Scientist: An isoleucine sits among glutamates on a helix of our target, archaeal phosphoribosylformylglycinamidine synthase I. What does a nanobody need to fit there?

The target: MKSKIWDKLAKFAREGRPILGICNGFQVLVELGLLPGLSYGEYPAVALAPNLSARFETRWVYLRHVNKGKCIFTKSLGNSLVRMPVAHIEGRFMARDEKVLERLIENDQLVFTYAKPDGSPAEGEYPYNPNGSTLDIAGICNEEGNIMGLMPHPERAIYSWQLPEKRSENGYADGMKIFRNMIDYIRKSRM

The starting binder: EVQLVESGGGVVQPGGSLRLSCAASGFISSDYPAYWYRQAAGIERELIAAIIDNDTALYVDSVKGRFTISRDNSENTMYLQMNSLRAEDTGLYYCATAVNSFRGGSKKYWGQGTLVTVSS

A model of the two together, with the target as the first chain:
């Protein structure tokens, strides 16, 4: 029995409209099969499992942006290191098998990976990878790039005053970039 | 013609180190993701590390902190530095790359493999 929500979201996605799943929203998009949204292969392709720590993780993390331009939400980020908070107990990204991971890499569907403060890979090291996600994956997009899911909360990193350390710059934090890119996409696609 | 040739395998004692090389020809390897896999006897080939650009390396849990993947773009060569080797690291090590011929399509190319034996 399909839910009415699934039908509307699937239609929305097929129309090329943007969908952003944050934390629980990412989990929902995975459960509905909209992420990773592979053209074929077995469903489910990925899961968000309980944290390896068996604890609720609340902390600010560093994220390396690894998307090469497919994800409409992050086109402006380049090779940047960004900061966002996590707050979850089921944030551990897992793939069904290695073929799924290879397809995500090859299709440019990885968006964020957990990193150390210097930008080097977290390599599964707690607390830099707070949940044990495979390959440090913190966020992905679908094959078309109009659906993105991530465990960190960009909406809690909009303004510089939200950051845990003293700010050295006025205005916005890294999460604002996600929403600004979405708005730019919507404006460009209104024909 | 795309070719990958592994080298650097051998016999080493537990706790030892080896550096594997994967020499690429027929394409610019830095433009594409590259991988290391290993295959122990009687077991399916498993992904152990990937490099998706010059600075972004991804590792599975079993090798993290012990193995380092890197690239030398001037030599068109990928490396796997393996430290603190254990008996369970014994196996055939393969490099692979996925080369796009057009958007939305890619072809995976494999090396022949190089044998690593960790034994006392």

Colleague: That is target I105, numbering each chain sequentially rather than by an antibody scheme. Binder P33, I52 and L58 rest against it, while binder Y35, Y37 and K108 engage the neighbouring target E102 and E106. Every structure and outcome here is computed, with no lab measurement. Each variant is compared with the parent, the best design so far.

Scientist: Does D55T+L58D damage the interface?

Colleague: Yes, predicted binding suffers badly. In the parent's CDR2, D55 forms a salt bridge with target R64, and L58 touches target I105 and L135. The variant has no reliable placement. Losing the bridge or putting a charge against hydrophobic residues could be responsible.

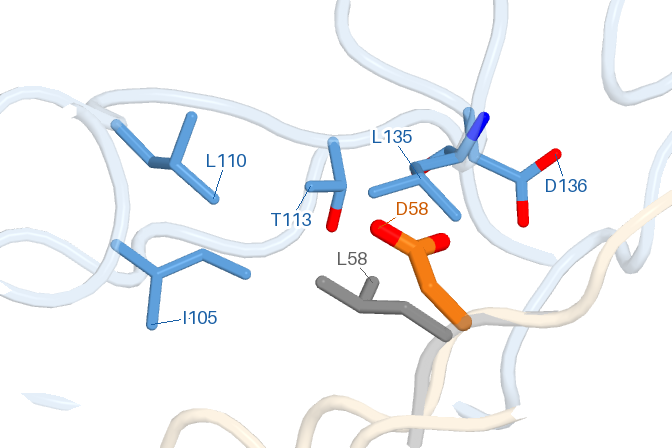
Binder L58D near target I105 and L135, with the old side chain gray, the new one orange and target residues blue. Dashes in these pictures mark polar contacts in a single prediction; only those that persist from model to model count as bonds in the text.

Scientist: Should N100V be avoided?

Colleague: In this parent, yes: modelled binding drops sharply. Binder N100, in CDR3, has no consistent target contact, yet the variant cannot be placed with confidence. The contacts don't explain it.

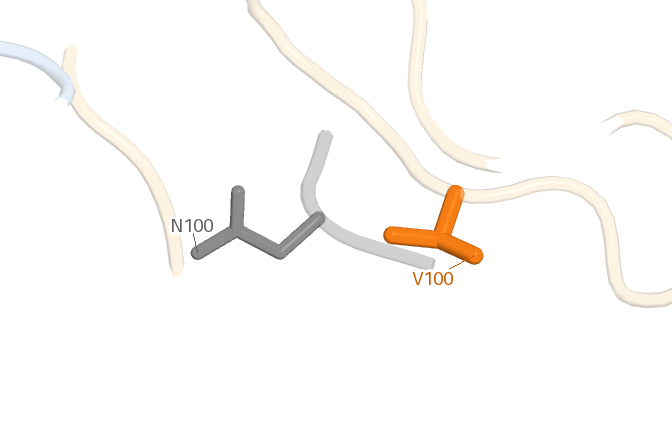
Binder N100V, with no target residue close enough to draw.

Scientist: Is the binder worse after Y35V+D55I?

Colleague: Yes, it is predicted to bind far worse. Binder Y35, in CDR1, lies against target E106 and hydrogen-bonds to it. Valine lacks that reach and hydroxyl, and isoleucine cannot replace D55's bridge to target R64. Either loss might explain why no dependable pose emerges.

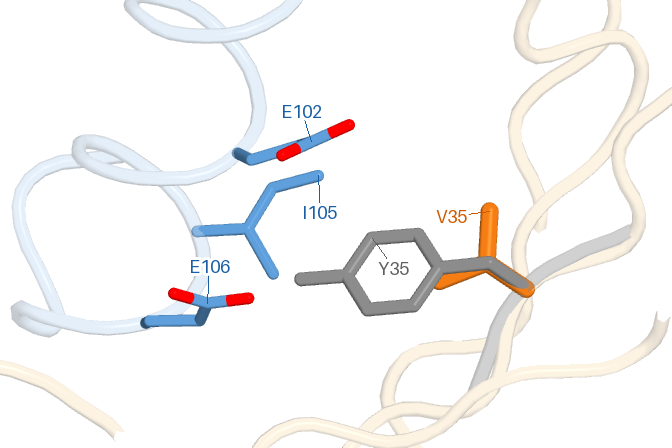
Binder Y35V near target E102, I105 and E106.

Scientist: Would Y35D+I52N improve our hit?

Colleague: No, it is a large predicted setback, with no trustworthy pose. Aspartate would bring negative charge toward target E106, the tyrosine's partner. Asparagine makes CDR2 polar where I52 nestles against target V66 and I105. Both are plausible mismatches.

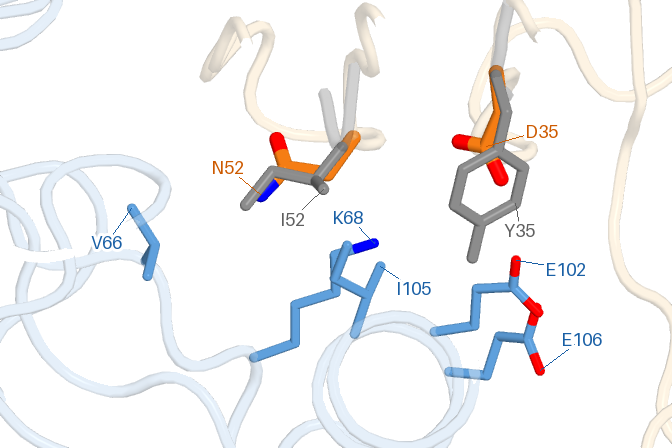
Binder Y35D+I52N near target V66, I105 and E106.

Scientist: Does I52M+A57W harm the interface?

Colleague: Yes, computed binding suffers greatly, and the placement is uncertain. Methionine is more flexible than the isoleucine against target V66 and I105. Binder A57 only grazes target P121, but tryptophan may be too bulky there.

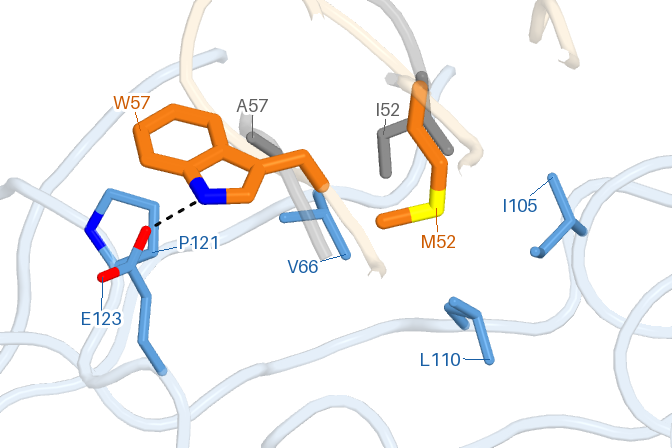
Binder I52M+A57W near target V66, I105 and P121.

Scientist: Should we avoid Y59F?

Colleague: Not necessarily; it is predicted to be neutral. Either ring at this CDR2 position leans on target E123, so the hydroxyl seems dispensable. Binder L58 also picks up target T113, without clear benefit. The parent stays.

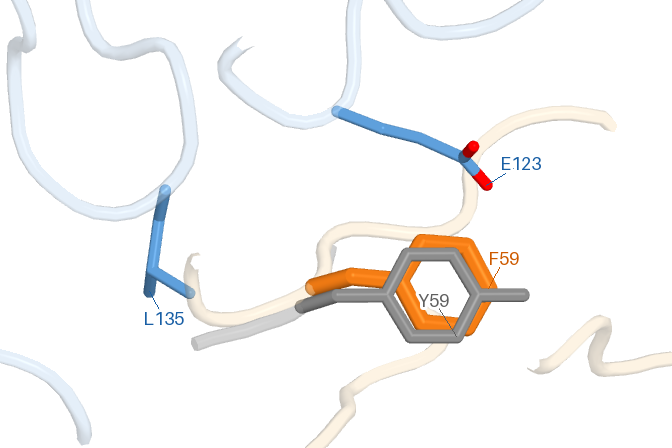
Binder Y59F near target E123 and L135.

Scientist: Is D55N+A98W a worse binder than the parent?

Colleague: Yes, far worse in the prediction, with no settled pose. Asparagine removes the charge that pairs with target R64. Binder A98, in CDR3, already touches target E106, so tryptophan may crowd the helix.

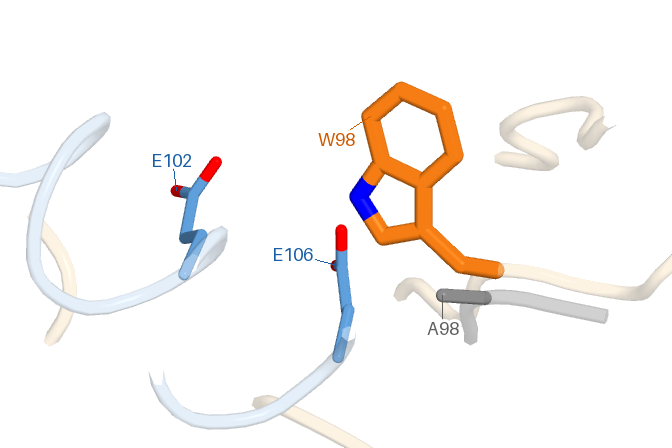
Binder A98W near target E102 and E106.

Scientist: Would moving to I52L+D53Q improve our hit?

Colleague: Yes, it is a large predicted improvement and becomes the parent. Binder L52 keeps target V66 and I105, though without I52's backbone hydrogen bond to target K68. Binder Q53 lies against that lysine, whereas D53 has no steady partner, and binder N54 gains a hydrogen bond to the backbone of target H65. In the framework, L47 loses its packing against target E98, and K64 its bond to target G124. CDR2 may be seated better, but neither swap can take sole credit.

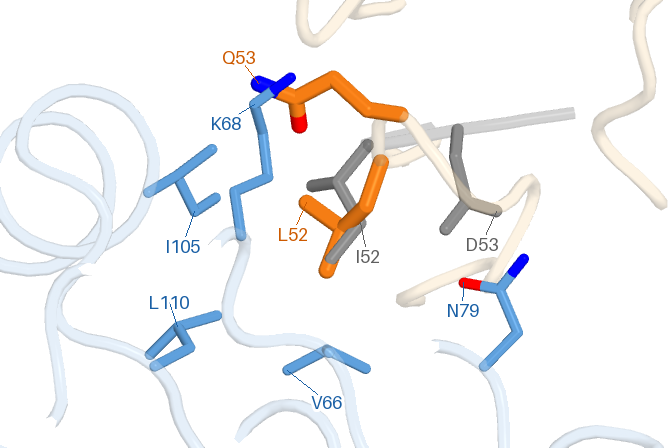
Binder I52L+D53Q near target V66, K68 and I105.

Scientist: Does Q53G+N54D damage the interface?

Colleague: Yes, expected binding suffers severely, and no reliable pose remains. Glycine removes the side chain touching target K68 and may loosen the loop. Aspartate, unlike asparagine, has no side-chain hydrogen to donate, which could cost the bond to target H65's backbone.

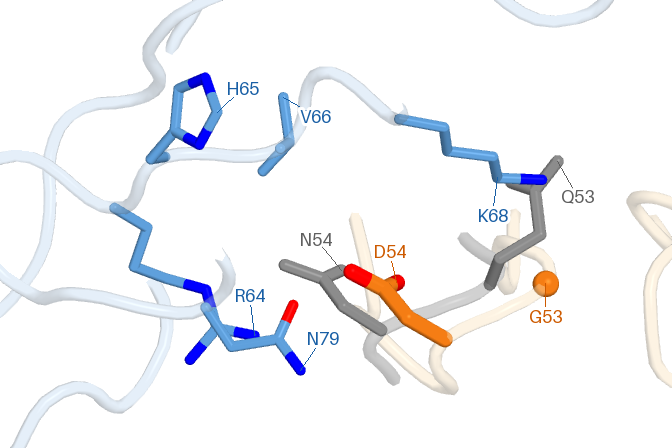
Binder Q53G+N54D near target H65, V66 and K68.

Scientist: Should L52T+L58F be avoided?

Colleague: Yes, predicted binding drops steeply, leaving the pose in doubt. The two binder leucines together cover target V66, I105 and L135. Threonine is smaller and more polar, while phenylalanine, though hydrophobic, may have an unsuitable shape.

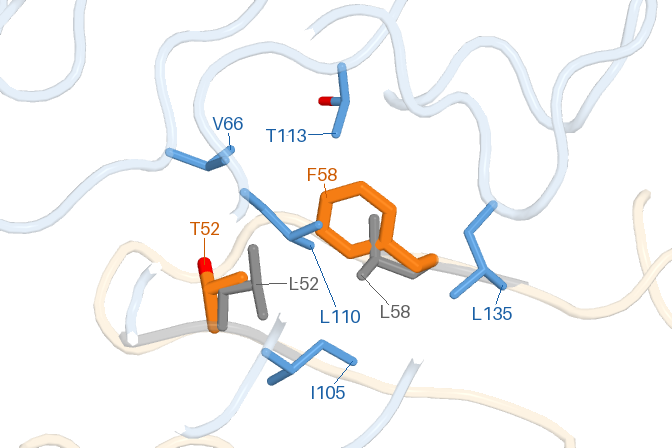
Binder L52T+L58F near target V66, I105 and L135.

Scientist: Is the binder worse after P33V?

Colleague: No, it is predicted to bind better, and this becomes the parent. Valine touches target I105 as proline does, and binder D31 gains a salt bridge with target K68. Removing proline's backbone constraint may let CDR1 adjust to reach that lysine.

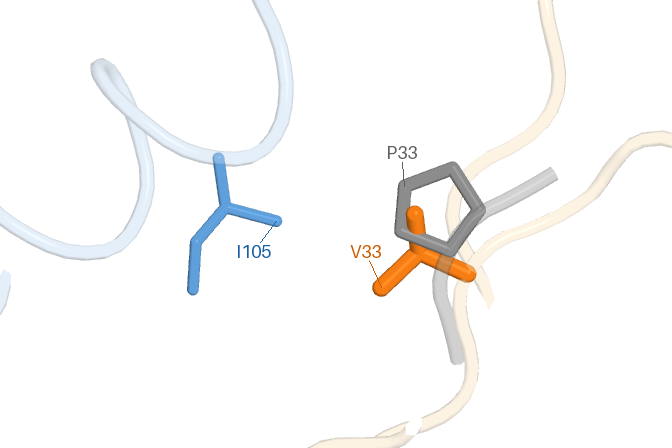
Binder P33V near target I105.

Scientist: Would V99K+N100V improve our hit?

Colleague: Yes, it is a computed improvement, and both swaps carry forward. Binder V99 has no steady contact, and K99 just brushes target E106. Where N100 only grazes target K68, V100 packs against both it and target D108. Binder S101 gains a backbone-to-backbone hydrogen bond with target E106, binder F102 meets target K70, and binder Q53 bonds to target V66's backbone, although binder L58 leaves target I105. Since N100V alone fares badly in the starting design, its effect apparently depends on K99 or the intervening swaps.

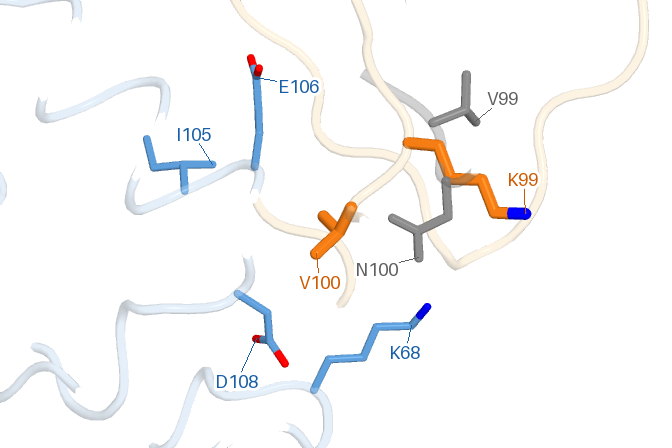
Binder V99K+N100V near target K68, E106 and D108.

Scientist: Does L58Q+S101V hurt the interface?

Colleague: Yes, modelled binding suffers greatly. Yet binder Q58 still touches target L135, and V101 keeps the backbone bond to target E106. Only binder G65's backbone hydrogen bond to target E123 disappears, which hardly explains so large a drop. A polar amide may suit the target leucine poorly.

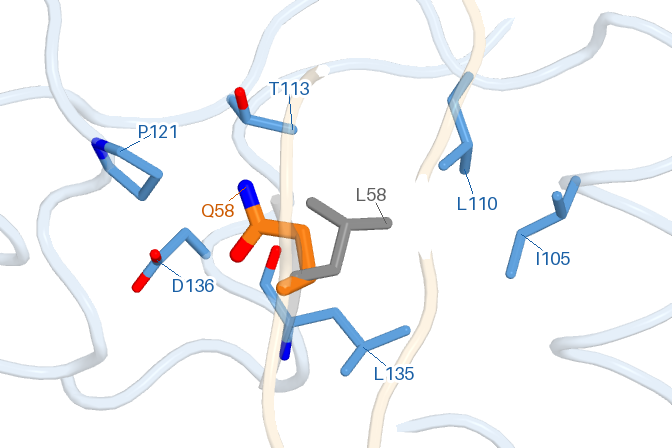
Binder L58Q near target I105, T113 and L135.

Scientist: Should we avoid V33W+Y35W?

Colleague: Yes, predicted binding falls sharply, with no credible placement. Binder V33 and Y35 both touch target I105, and Y35 hydrogen-bonds to target E106. Two tryptophans may overfill that space, and the tyrosine hydroxyl is gone.

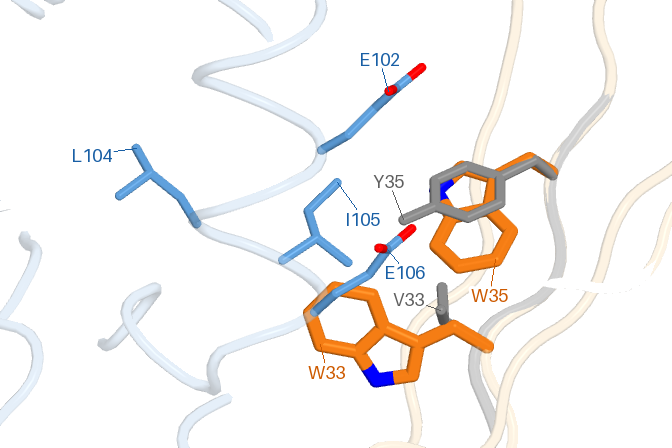
Binder V33W+Y35W near target E102, I105 and E106.

Scientist: Is D31Q+V100W worse than the parent?

Colleague: Yes, it is expected to bind worse. Neutral Q31 loses the salt bridge to target K68, and W100 touches target K70 and N107 instead of K68 and D108. Binder Q53 and S101 lose their hydrogen bonds, and binder L52 leaves target I105. The lost charge, the added bulk or both may shift the loops.

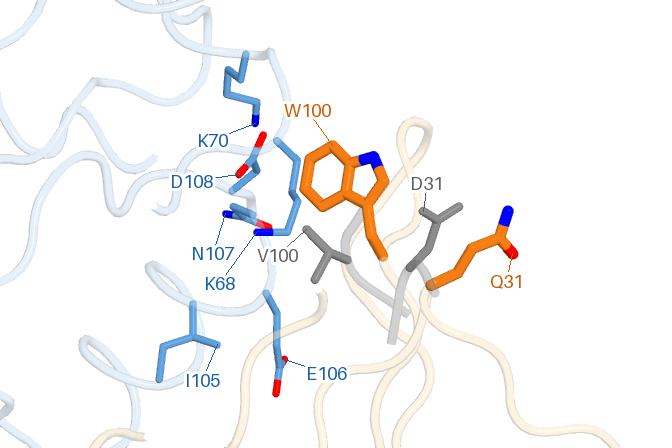
Binder D31Q+V100W near target K68, K70, N107 and D108.

Scientist: Which design comes out best overall?

Colleague: The one carrying P33V+I52L+D53Q+V99K+N100V, with a confident modelled interface and far better predicted binding than the start.

Its sequence: EVQLVESGGGVVQPGGSLRLSCAASGFISSDYVAYWYRQAAGIERELIAAILQNDTALYVDSVKGRFTISRDNSENTMYLQMNSLRAEDTGLYYCATAKVSFRGGSKKYWGQGTLVTVSS

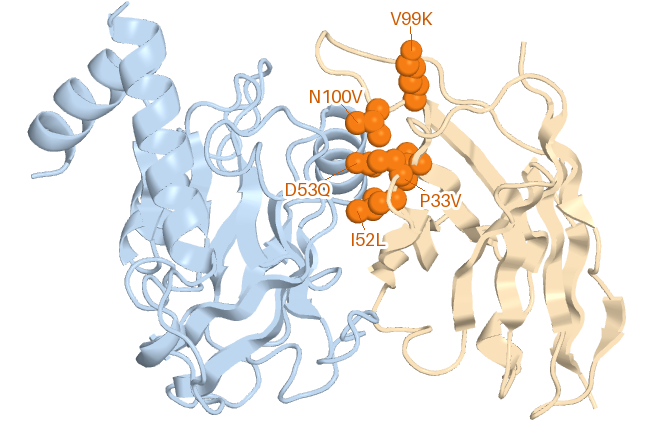
The whole final complex, target pale blue and binder pale orange, with side chains that differ from the start as orange spheres.

Scientist: So what does this target want from a binder?

Colleague: The predictions favor medium-sized hydrophobic side chains at the centre: binder V33, L52 and L58 over target I105, V66 and L135. Around them, they favor polar partners, with binder Y35, Y37 and K108 meeting target E102 and E106, and acidic binder D31 meeting target K68. Binder Q53 and N54 bond to the target loop's backbone. In CDR3, compact V100 is favored in the company of K99 and the other retained swaps, while binder position 59 accepts tyrosine or phenylalanine.

They disfavor polar residues at binder positions 52 and 58, replacing Y35, and tryptophan at 33, 57, 98 or 100. Those warnings all come from paired swaps, so the blame on any one position remains an inference.